# Fitting an antibody Fv to a Tetrasphaera oxidoreductase

Target, an NAD(P)-dependent oxidoreductase from Tetrasphaera (possibly one domain of it): MSQPDYPITLDVTGRRVLVVGAGPVAERRIRRLLNSAALVDVVAPTATEGIAALADSGSLRWREREFEIEDLVSPRRAWLVHAATGIAGVDDLVGNTAAAEAIWCVRAGDSAKSAAWMPAVGVGRGAADGVQVAVTGGADPPRAPA

Starting Fv: VH: QVQLVQSGAEVKKPGASVKVSCKASGYTSTSYPIHWVRQAPGQGLEYMGWIYSYSGATNYAQKFQGRVTMTRDTSISTVYMEVRRLRSDDTAVYYCATNLDILDVWGQGTLVTVSS VL: DIVMTQSPSSLSASVGDRVTITCRASQNISRWLHWYQHEPGKAPKLLIYAASILQGGVTSRFSGSGSGTDFTLTISTLQPEDFATYYCLQDWPEPLTFGGGTKVDIK

Structure prediction before any mutation:
């Protein structure tokens, strides 16, 4: 029943990365993706001013609407998806559909730490991000909080 | 490895319909959308639309709206593209393609000839 | 629909020539521009994606550049197998649209 972490580094250069949600957490993820030269595709009905400015400049595409499952594969398959709405029903739909399509899904909330008591949810889906590295660092038995 | 195999060439008369099949192998057909692209003789590539086998959702380029229907049969990993009310300018090679990345896997093409 | 304008529509070149093909989008499409090679009787082949990234298995004689509205495909030293028609494709908004193509013929 253990949940082994498998840290990897992804080369997302020129790959389509879908981001569902456009709040402050999403914005931080988007800026990292843009720094890695990903083609960033954002779906959200509203966005932070920072994301809107990036869209206006052509640095990313912003689809100003709610997520639909076809977004994972249209116009082409997402290499990676971030579920970052903070709305459990939407983020679950993204994650479940991504799993069905064998697309890596990163859950962007602290609910991944709270859902650490749900190991089947975290296995294989979140292995590709720095959140799992932070969880491994926090497991030190001498109990200094990390 | 994913492969797309299309049905054979067809000769049709104006006003008829044609239905071209595209069978995916090397994975289940539900995982990837199938796009359709055609090329008339002496012309460039023309995008037609896509079908997403998982949901059955379709998206058609405006030129083809109303004359083209895409369907699927997930039990045999096959999608279909039908063009109705054929005209002579529908003579083309029709390709299916999938976007494992950016339209990087293509079928062999199906020649459809519309002549009287 | 986004209009993709390719130039030239055709050109004649000799083996060993440097060939440059351009593609212009009717609006800013960032780097969502891809290049294909199409030989008669064969399926199209992806050469370059995201404006400048070489597809795996494609010879480094091909290169791409550009962002926004203006894009270029370059063949550094033309070889006999490079005589084909080349297309740009955008996938920024739907529907996807191809450029009109550039036919590269033997001089």
């Amino acid at each position: 029943m253990s949940q082994p972490d498998y840290p990897i580094t992804l080369d997302v250069t020129g790959r389509r990365v879908l981001v569902v949600g456009a709040g402050p957490v999403a914005e931080r993820r988007i800026r990292r993706l843009l720094n890695s030269a990903a083609l960033v595709d954002v779906v959200a009905p509203t966005a932070t001013e920072g994301i809107a400015a990036l869209a206006d400049s052509g640095s990313l595409r912003w689809r100003e609407r709610e997520f639909e499952i076809e977004d994972l594969v249209s116009p082409r398959r997402a290499w990676l998806v971030h579920a970052a709405t903070g709305i459990a029903g939407v983020d679950d739909l993204v994650g479940n559909t991504a799993a069905a399509e064998a697309i890596w899904c990163v859950r962007a909330g602290d609910s991944a730490k709270s859902a650490a008591w749900m190991p089947a949810v975290g296995v294989g889906r979140g292995a590709a991000d720095g959140v799992q590295v932070a969880v491994t660092g926090g497991a030190d038995p001498p109990r200094a909080p990390a | 490895q994913v492969q797309l195999v299309q049905s054979g060439a067809e000769v049709k008369k104006p006003g008829a319909s044609v239905k071209v099949s595209c069978k995916a192998s090397g994975y289940t057909s539900t995982s990837y959308p199938i796009h359709w692209v055609r090329q008339a003789p002496g012309q460039g590539l023309e995008y037609m639309g896509w079908i997403y086998s998982y949901s059955g959702a379709t998206n058609y380029a405006q030129k083809f709206q109303g004359r083209v229907t895409m369907t699927r049969d997930t039990s045999i990993s096959t999608v279909y593209m039908e063009v109705r009310r054929l005209r002579s300018d529908d003579t083309a090679v029709y390709y299916c393609a999938t976007n494992l990345d950016i339209l990087d896997v293509w079928g062999q093409g199906t020649l459809v000839t519309v002549s009287s | 629909d986004i209009v993709m304008t390719q130039s030239p529509s055709s050109l004649s070149a000799s083996v060993g020539d440097r060939v440059t093909i351009t593609c212009r989008a009717s609006q800013n499409i960032s780097r969502w521009l891809h290049w294909y090679q199409h030989e008669p009787g064969k399926a199209p082949k992806l050469l370059i994606y995201a404006a400048s990234i070489l597809q795996g298995g494609v010879t480094s004689r091909f290169s791409g550049s550009g962002s926004g509205t203006d894009f270029t495909l370059t063949i550094s030293t033309l070889q006999p197998e490079d005589f084909a028609t080349y297309y740009c494709l955008q996938d920024w908004p739907e529907p996807l649209t191809f450029g009109g193509g550039t036919k590269v013929d033997i001089k």

The site combined a helical stretch (I69, E70, V73) and nearby E101, a loop from S74 to R77, and a patch of strands and loops around L39, D41 and R61. Binder residues carry VH or VL, and unprefixed residues are the target's; numbering is sequential along each chain. All structures and binding outcomes here were predicted computationally, not measured.

## Mutant 1

VH changed from P to A at position 33 and Y to R at position 54, which had rested against V73 and I69, respectively. What this did, basically, was boost predicted binding over the start, making this mutant the incumbent, the design to build on. VH R54 formed a salt bridge with E101 and a hydrogen bond to the A100 backbone, while VH A33 only grazed V73. Charge pairing probably helped, though neither substitution was tested alone.

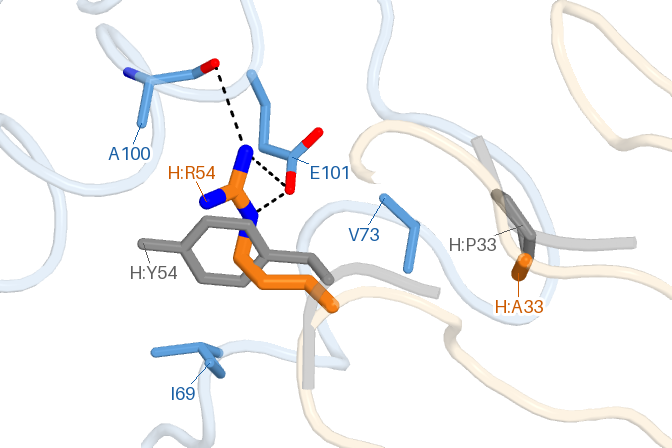
VH Y54R and P33A beside I69, V73, A100 and E101, with old side chains gray, new ones orange and target residues blue. Each close-up shows one of several predicted models, with close polar atoms joined by dashes; the text goes by what most predictions agree on, which may be fewer bonds.

## Mutant 2

VH took S to G at position 31 and D to R at position 101; VL took S to R at position 30. The originals had bonded to the R77 backbone, the R15 side chain and the G58 backbone, respectively. As for this trio, the Fv was predicted to bind far more loosely than the incumbent. VL R30 lay against G58 and S59, but VH R101 sat near R15, suggesting repulsion between positive charges.

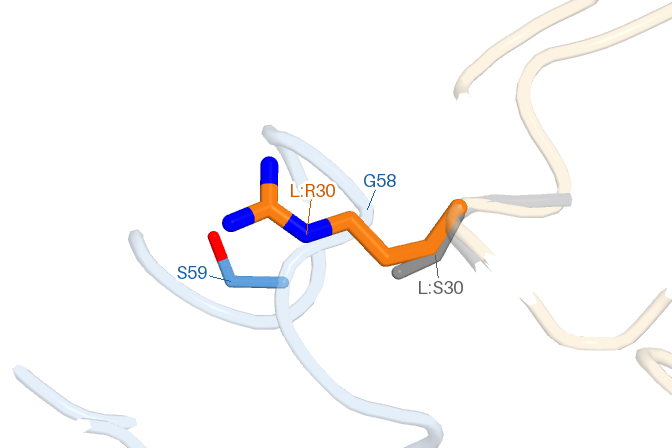
VL S30R beside G58 and S59.

## Mutant 3

VH took S to N at position 31; VL took S to L at position 30 and A to Y at position 50. The serines had hydrogen-bonded to R77 and G58, and the alanine had touched G14 and L39. With these substitutions, predicted binding weakened sharply. No reliable bound arrangement emerged, so contacts could not explain why.

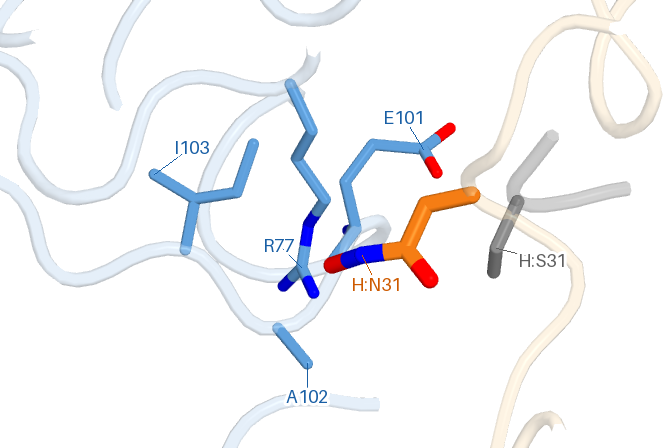
VH S31N with R77, E101, A102 and I103.

## Mutant 4

VH took N to D at position 99 and I to L at position 102, both formerly against R76; VL took S to N at position 30, the partner of G58. The effect was to boost predicted binding, and this became the incumbent. VH L102 and VL N30 kept those contacts, while VH D99 only brushed V73, R76 and R77. An acid may have suited these arginines, but the contacts gave no clear explanation.

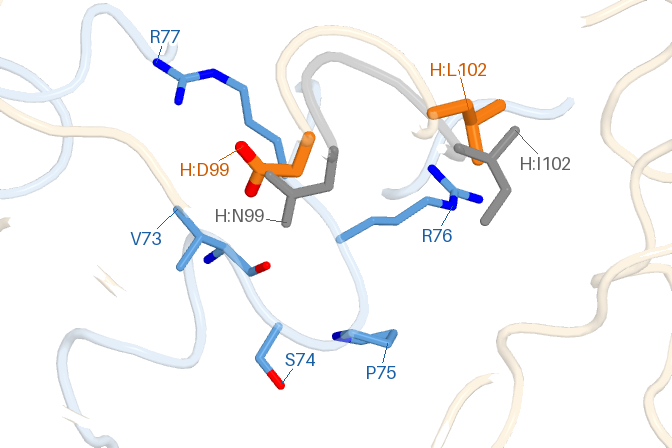
VH N99D and I102L beside V73 through R77.

## Mutant 5

VH changed from Y to H at position 27, which had no stable contact, and D to E at position 99, which had brushed the arginine loop. As for this pair, modelled binding was about the same as the incumbent's, and neither was kept. The longer VH E99 reached R76 and R77 and hydrogen-bonded to the R77 backbone, without evident benefit.

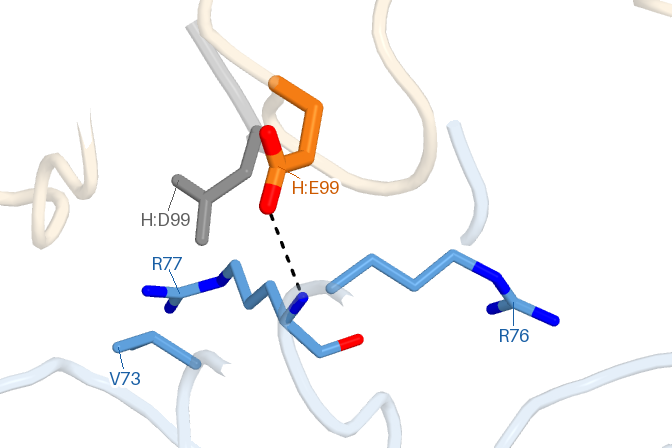
VH D99E beside V73, R76 and R77.

## Mutant 6

VH took D to Y at position 101, previously paired with R15. VL took W to R at position 32, which had covered R16, L39 and D41, and P to S at position 93, which had grazed R61. With these, predicted binding improved, giving a new incumbent.

VL R32 still touched L39, and added a hydrogen bond to the V40 backbone and a salt bridge with D41. VH Y101 had no consistent contact in this model. Matching the charge of D41 plausibly outweighed losing the R15 pairing.

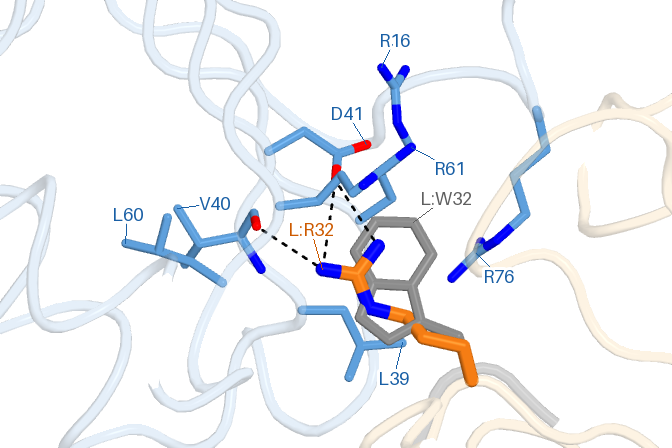
VL W32R among R16, L39, V40, D41 and R61.

## Mutant 7

VH changed from Y to N at position 32, which had skimmed E101, and S to P at position 53, which had no regular partner. What this did was leave predicted binding about where it was, so the incumbent stayed. VH N32 hydrogen-bonded to R77 while VH L100 lost touch with it, perhaps an even trade.

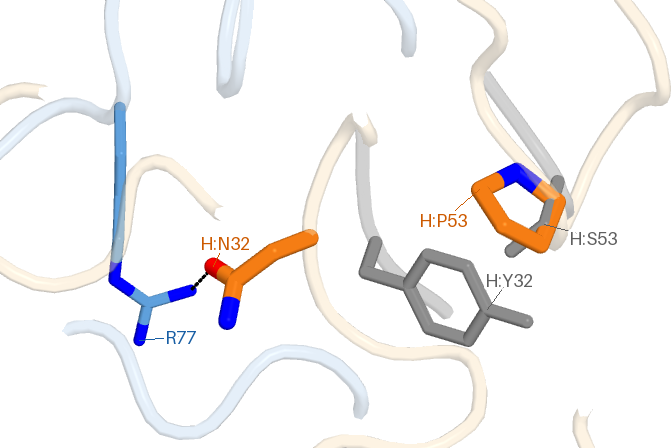
VH Y32N and S53P with R77.

## Mutant 8

VH took A to S at position 57, L to N at position 100 and L to D at position 103. The first had touched E70, the second R77, the third nothing consistently. As for this combination, it was predicted to bind more tightly and became the incumbent.

VH S57 added a hydrogen bond to E70, VH N100 stayed against R77, and the VH S31 backbone bonded to R77 and E101. The new hydroxyl may have helped, although VH D103 could have acted indirectly by shaping its loop.

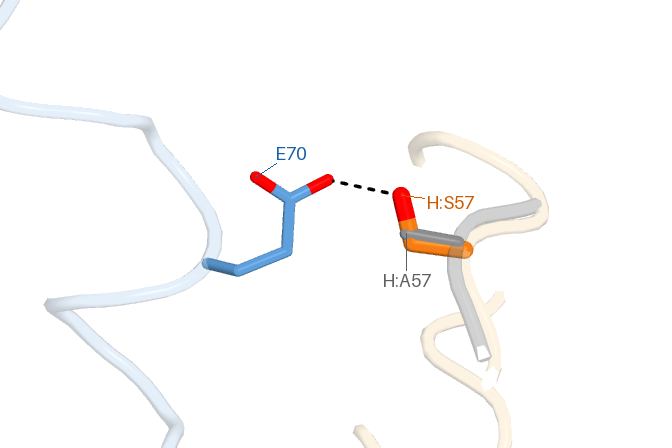
VH A57S beside E70.

## Mutant 9

VH took S to P at position 31, whose backbone had bonded to R77 and E101; VL took R to T at position 32, which had engaged L39, V40 and D41. With both, predicted binding weakened, and the incumbent stood. VL T32 kept only L39, and VH P31, lacking a backbone NH, merely grazed E101. Either loss could have been responsible.

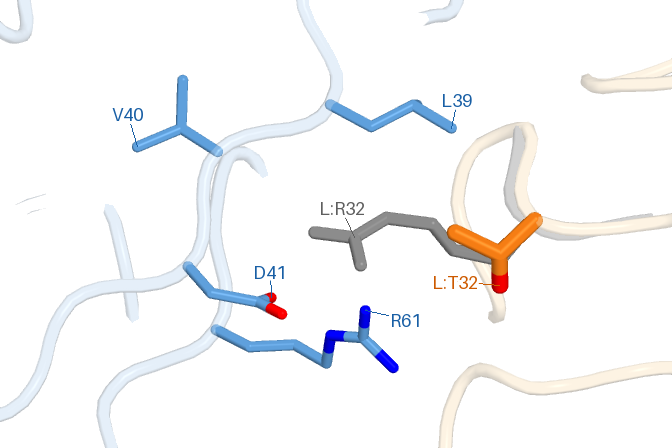
VL R32T beside L39, V40, D41 and R61.

## Mutant 10

VH took D to L at position 99, by now salt-bridged to R77. VL took R to I at position 31, which had bonded to the A37 and A38 backbones, and S to D at position 93, near R61. Their net effect was to reduce predicted binding, and none was kept. VL D93 gained a salt bridge with R61, apparently too little to offset the polar bonds that the hydrophobic replacements gave up.

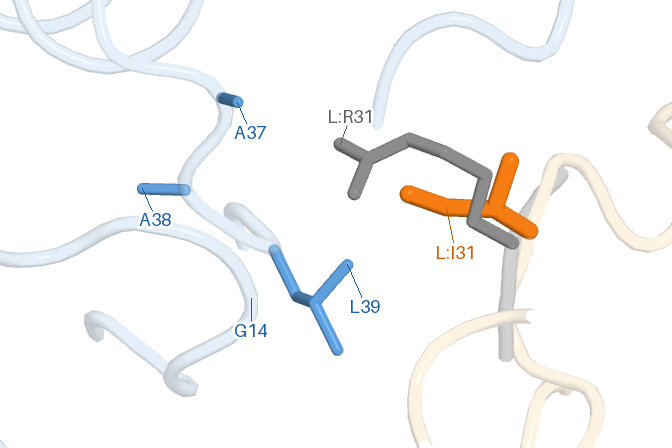
VL R31I beside G14, A37, A38 and L39.

## Mutant 11

VH took S to V at position 31, the partner of R77 and E101. VL took Y to M at position 49 and I to Q at position 53, formerly against G14 and T13. As for this set, it was expected to bind more loosely than the incumbent. VH V31 lost the backbone bonds, VL M49 shifted to R76, and VL Q53 made only glancing contact. Any of these might have mattered.

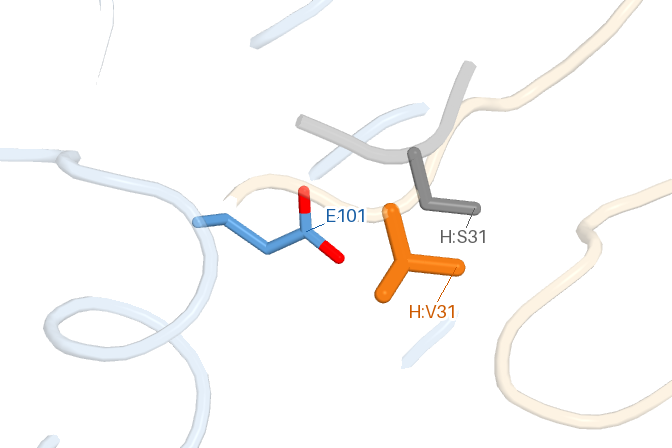
VH S31V beside E101.

## Mutant 12

VH took S to N at position 29, near A100, and Y to T at position 52, which had spanned I69, E70, V73 and E101. VL took Y to N at position 49, against G14. With these, predicted binding fell below the incumbent's. VL N49 bonded to the G14 backbone, but VH T52 reached only V73. Threonine was probably too short to replace the ring and its hydrogen bond to E101.

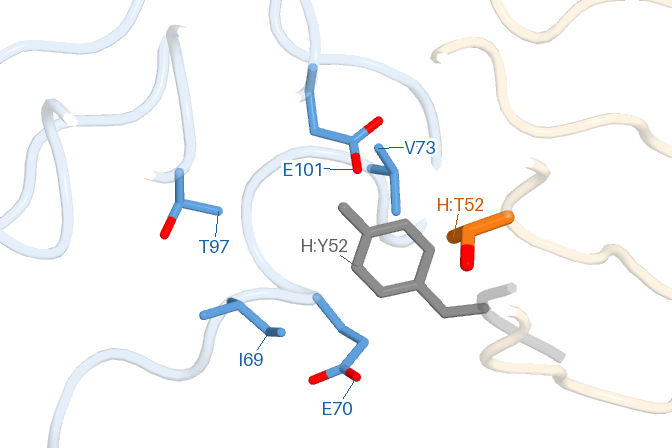
VH Y52T among I69, E70, V73, T97 and E101.

## Mutant 13

VH took W to H at position 50, which had lain against E70 and S74; VL took E to K at position 94, which had bonded to S74 and touched P75. What this did was greatly reduce predicted binding, leaving the incumbent in place. VH H50 hydrogen-bonded to S74 but lost E70, and VL K94 scarcely reached the loop. Both the smaller ring and the positive charge near an arginine-rich surface were plausible causes.

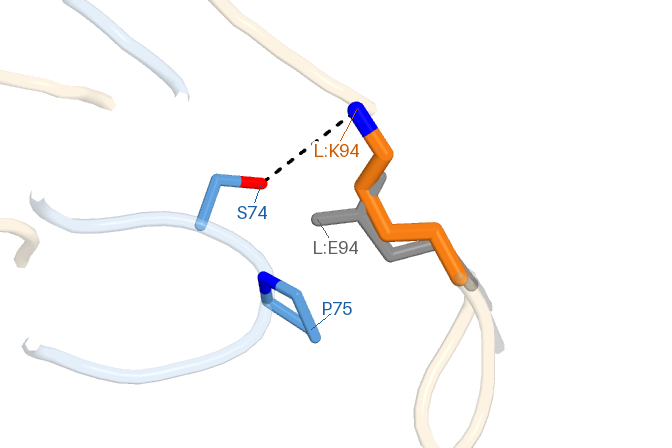
VL E94K beside S74 and P75.

## Mutant 14

VL changed from R to H at position 31, which had engaged A37 through L39, and L to Y at position 96, which had touched R76. As for these substitutions, the modelled Fv bound more loosely than the incumbent. VL Y96 bonded to S74, but VH and VL both lost contacts elsewhere, and VL H31 only skimmed L39. As in mutant 10, losing arginine's reach to the target backbone likely hurt.

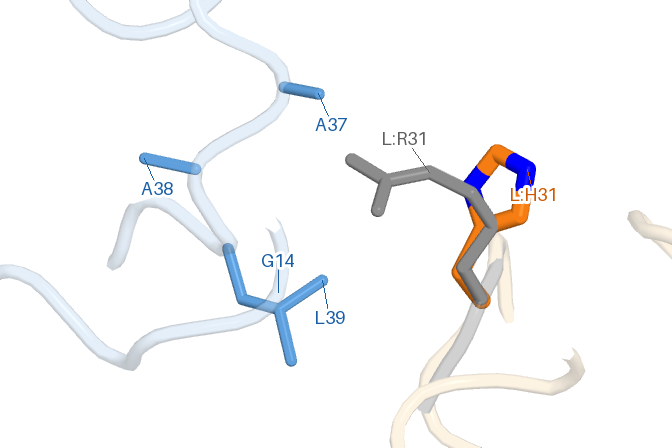
VL R31H beside G14, A37, A38 and L39.

## Mutant 15

VH took R to T at position 54 and D to Y at position 99, formerly salt-bridged to E101 and R77; VL took N to Q at position 30, bonded to G58. With these, predicted binding weakened greatly against the incumbent. The replacements hydrogen-bonded to E101, R76 and the S59 backbone, respectively, probably a poor exchange for the charge pairs.

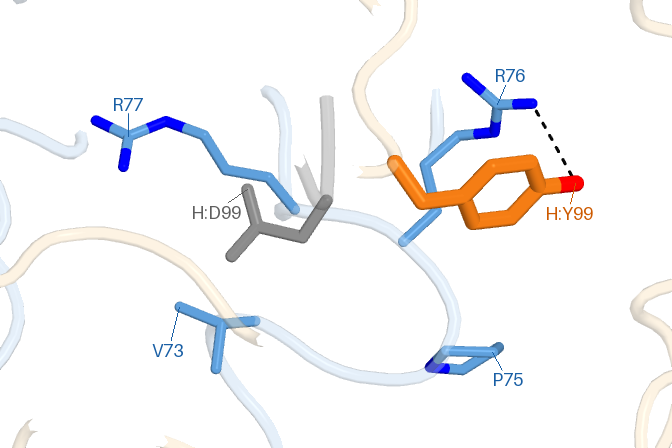
VH D99Y beside V73, P75, R76 and R77.

## The best design and what the target favored

Mutant 8, which also carried the substitutions of mutants 1, 4 and 6, was best overall. Its interface was confidently modelled, and its predicted binding far exceeded the start's.

Final Fv: VH: QVQLVQSGAEVKKPGASVKVSCKASGYTSTSYAIHWVRQAPGQGLEYMGWIYSRSGSTNYAQKFQGRVTMTRDTSISTVYMEVRRLRSDDTAVYYCATDNYLDDVWGQGTLVTVSS VL: DIVMTQSPSSLSASVGDRVTITCRASQNINRRLHWYQHEPGKAPKLLIYAASILQGGVTSRFSGSGSGTDFTLTISTLQPEDFATYYCLQDWSEPLTFGGGTKVDIK

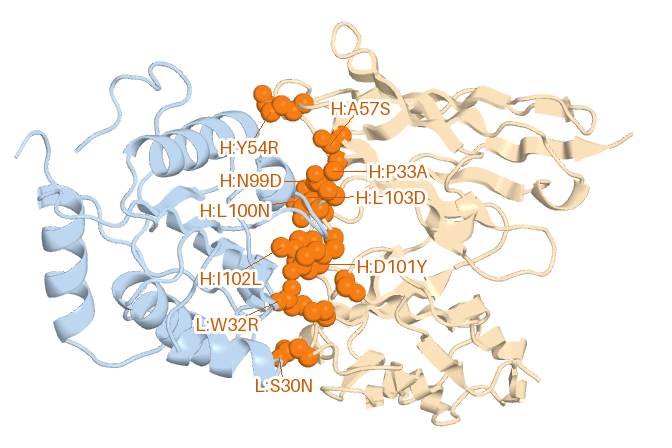
The final complex, with the target pale blue, the binder pale orange and side chains differing from the start as orange spheres.

Because substitutions came in groups, preferences at single positions remained inferences. The predictions favored complementary charges: VH R54 for E101, VH D99 for R77 and VL R32 for D41, alongside the unchanged VL D91 at R76. They favored aromatic rings at VH W50 and VH Y52 against the helix; VL W92, against L60 and R61, was never varied. Hydrogen bonds came from small VH S31 and VH S57, long VL R31 and acidic VL E94. In the final model, VH Y101 also bonded to the G14 and R16 backbones.

The predictions disfavored mutants that shrank those VH rings, replaced VH S31 or VL R31, broke the salt bridges to E101, R77 or D41, or put positive charge at VH position 101 or VL position 94.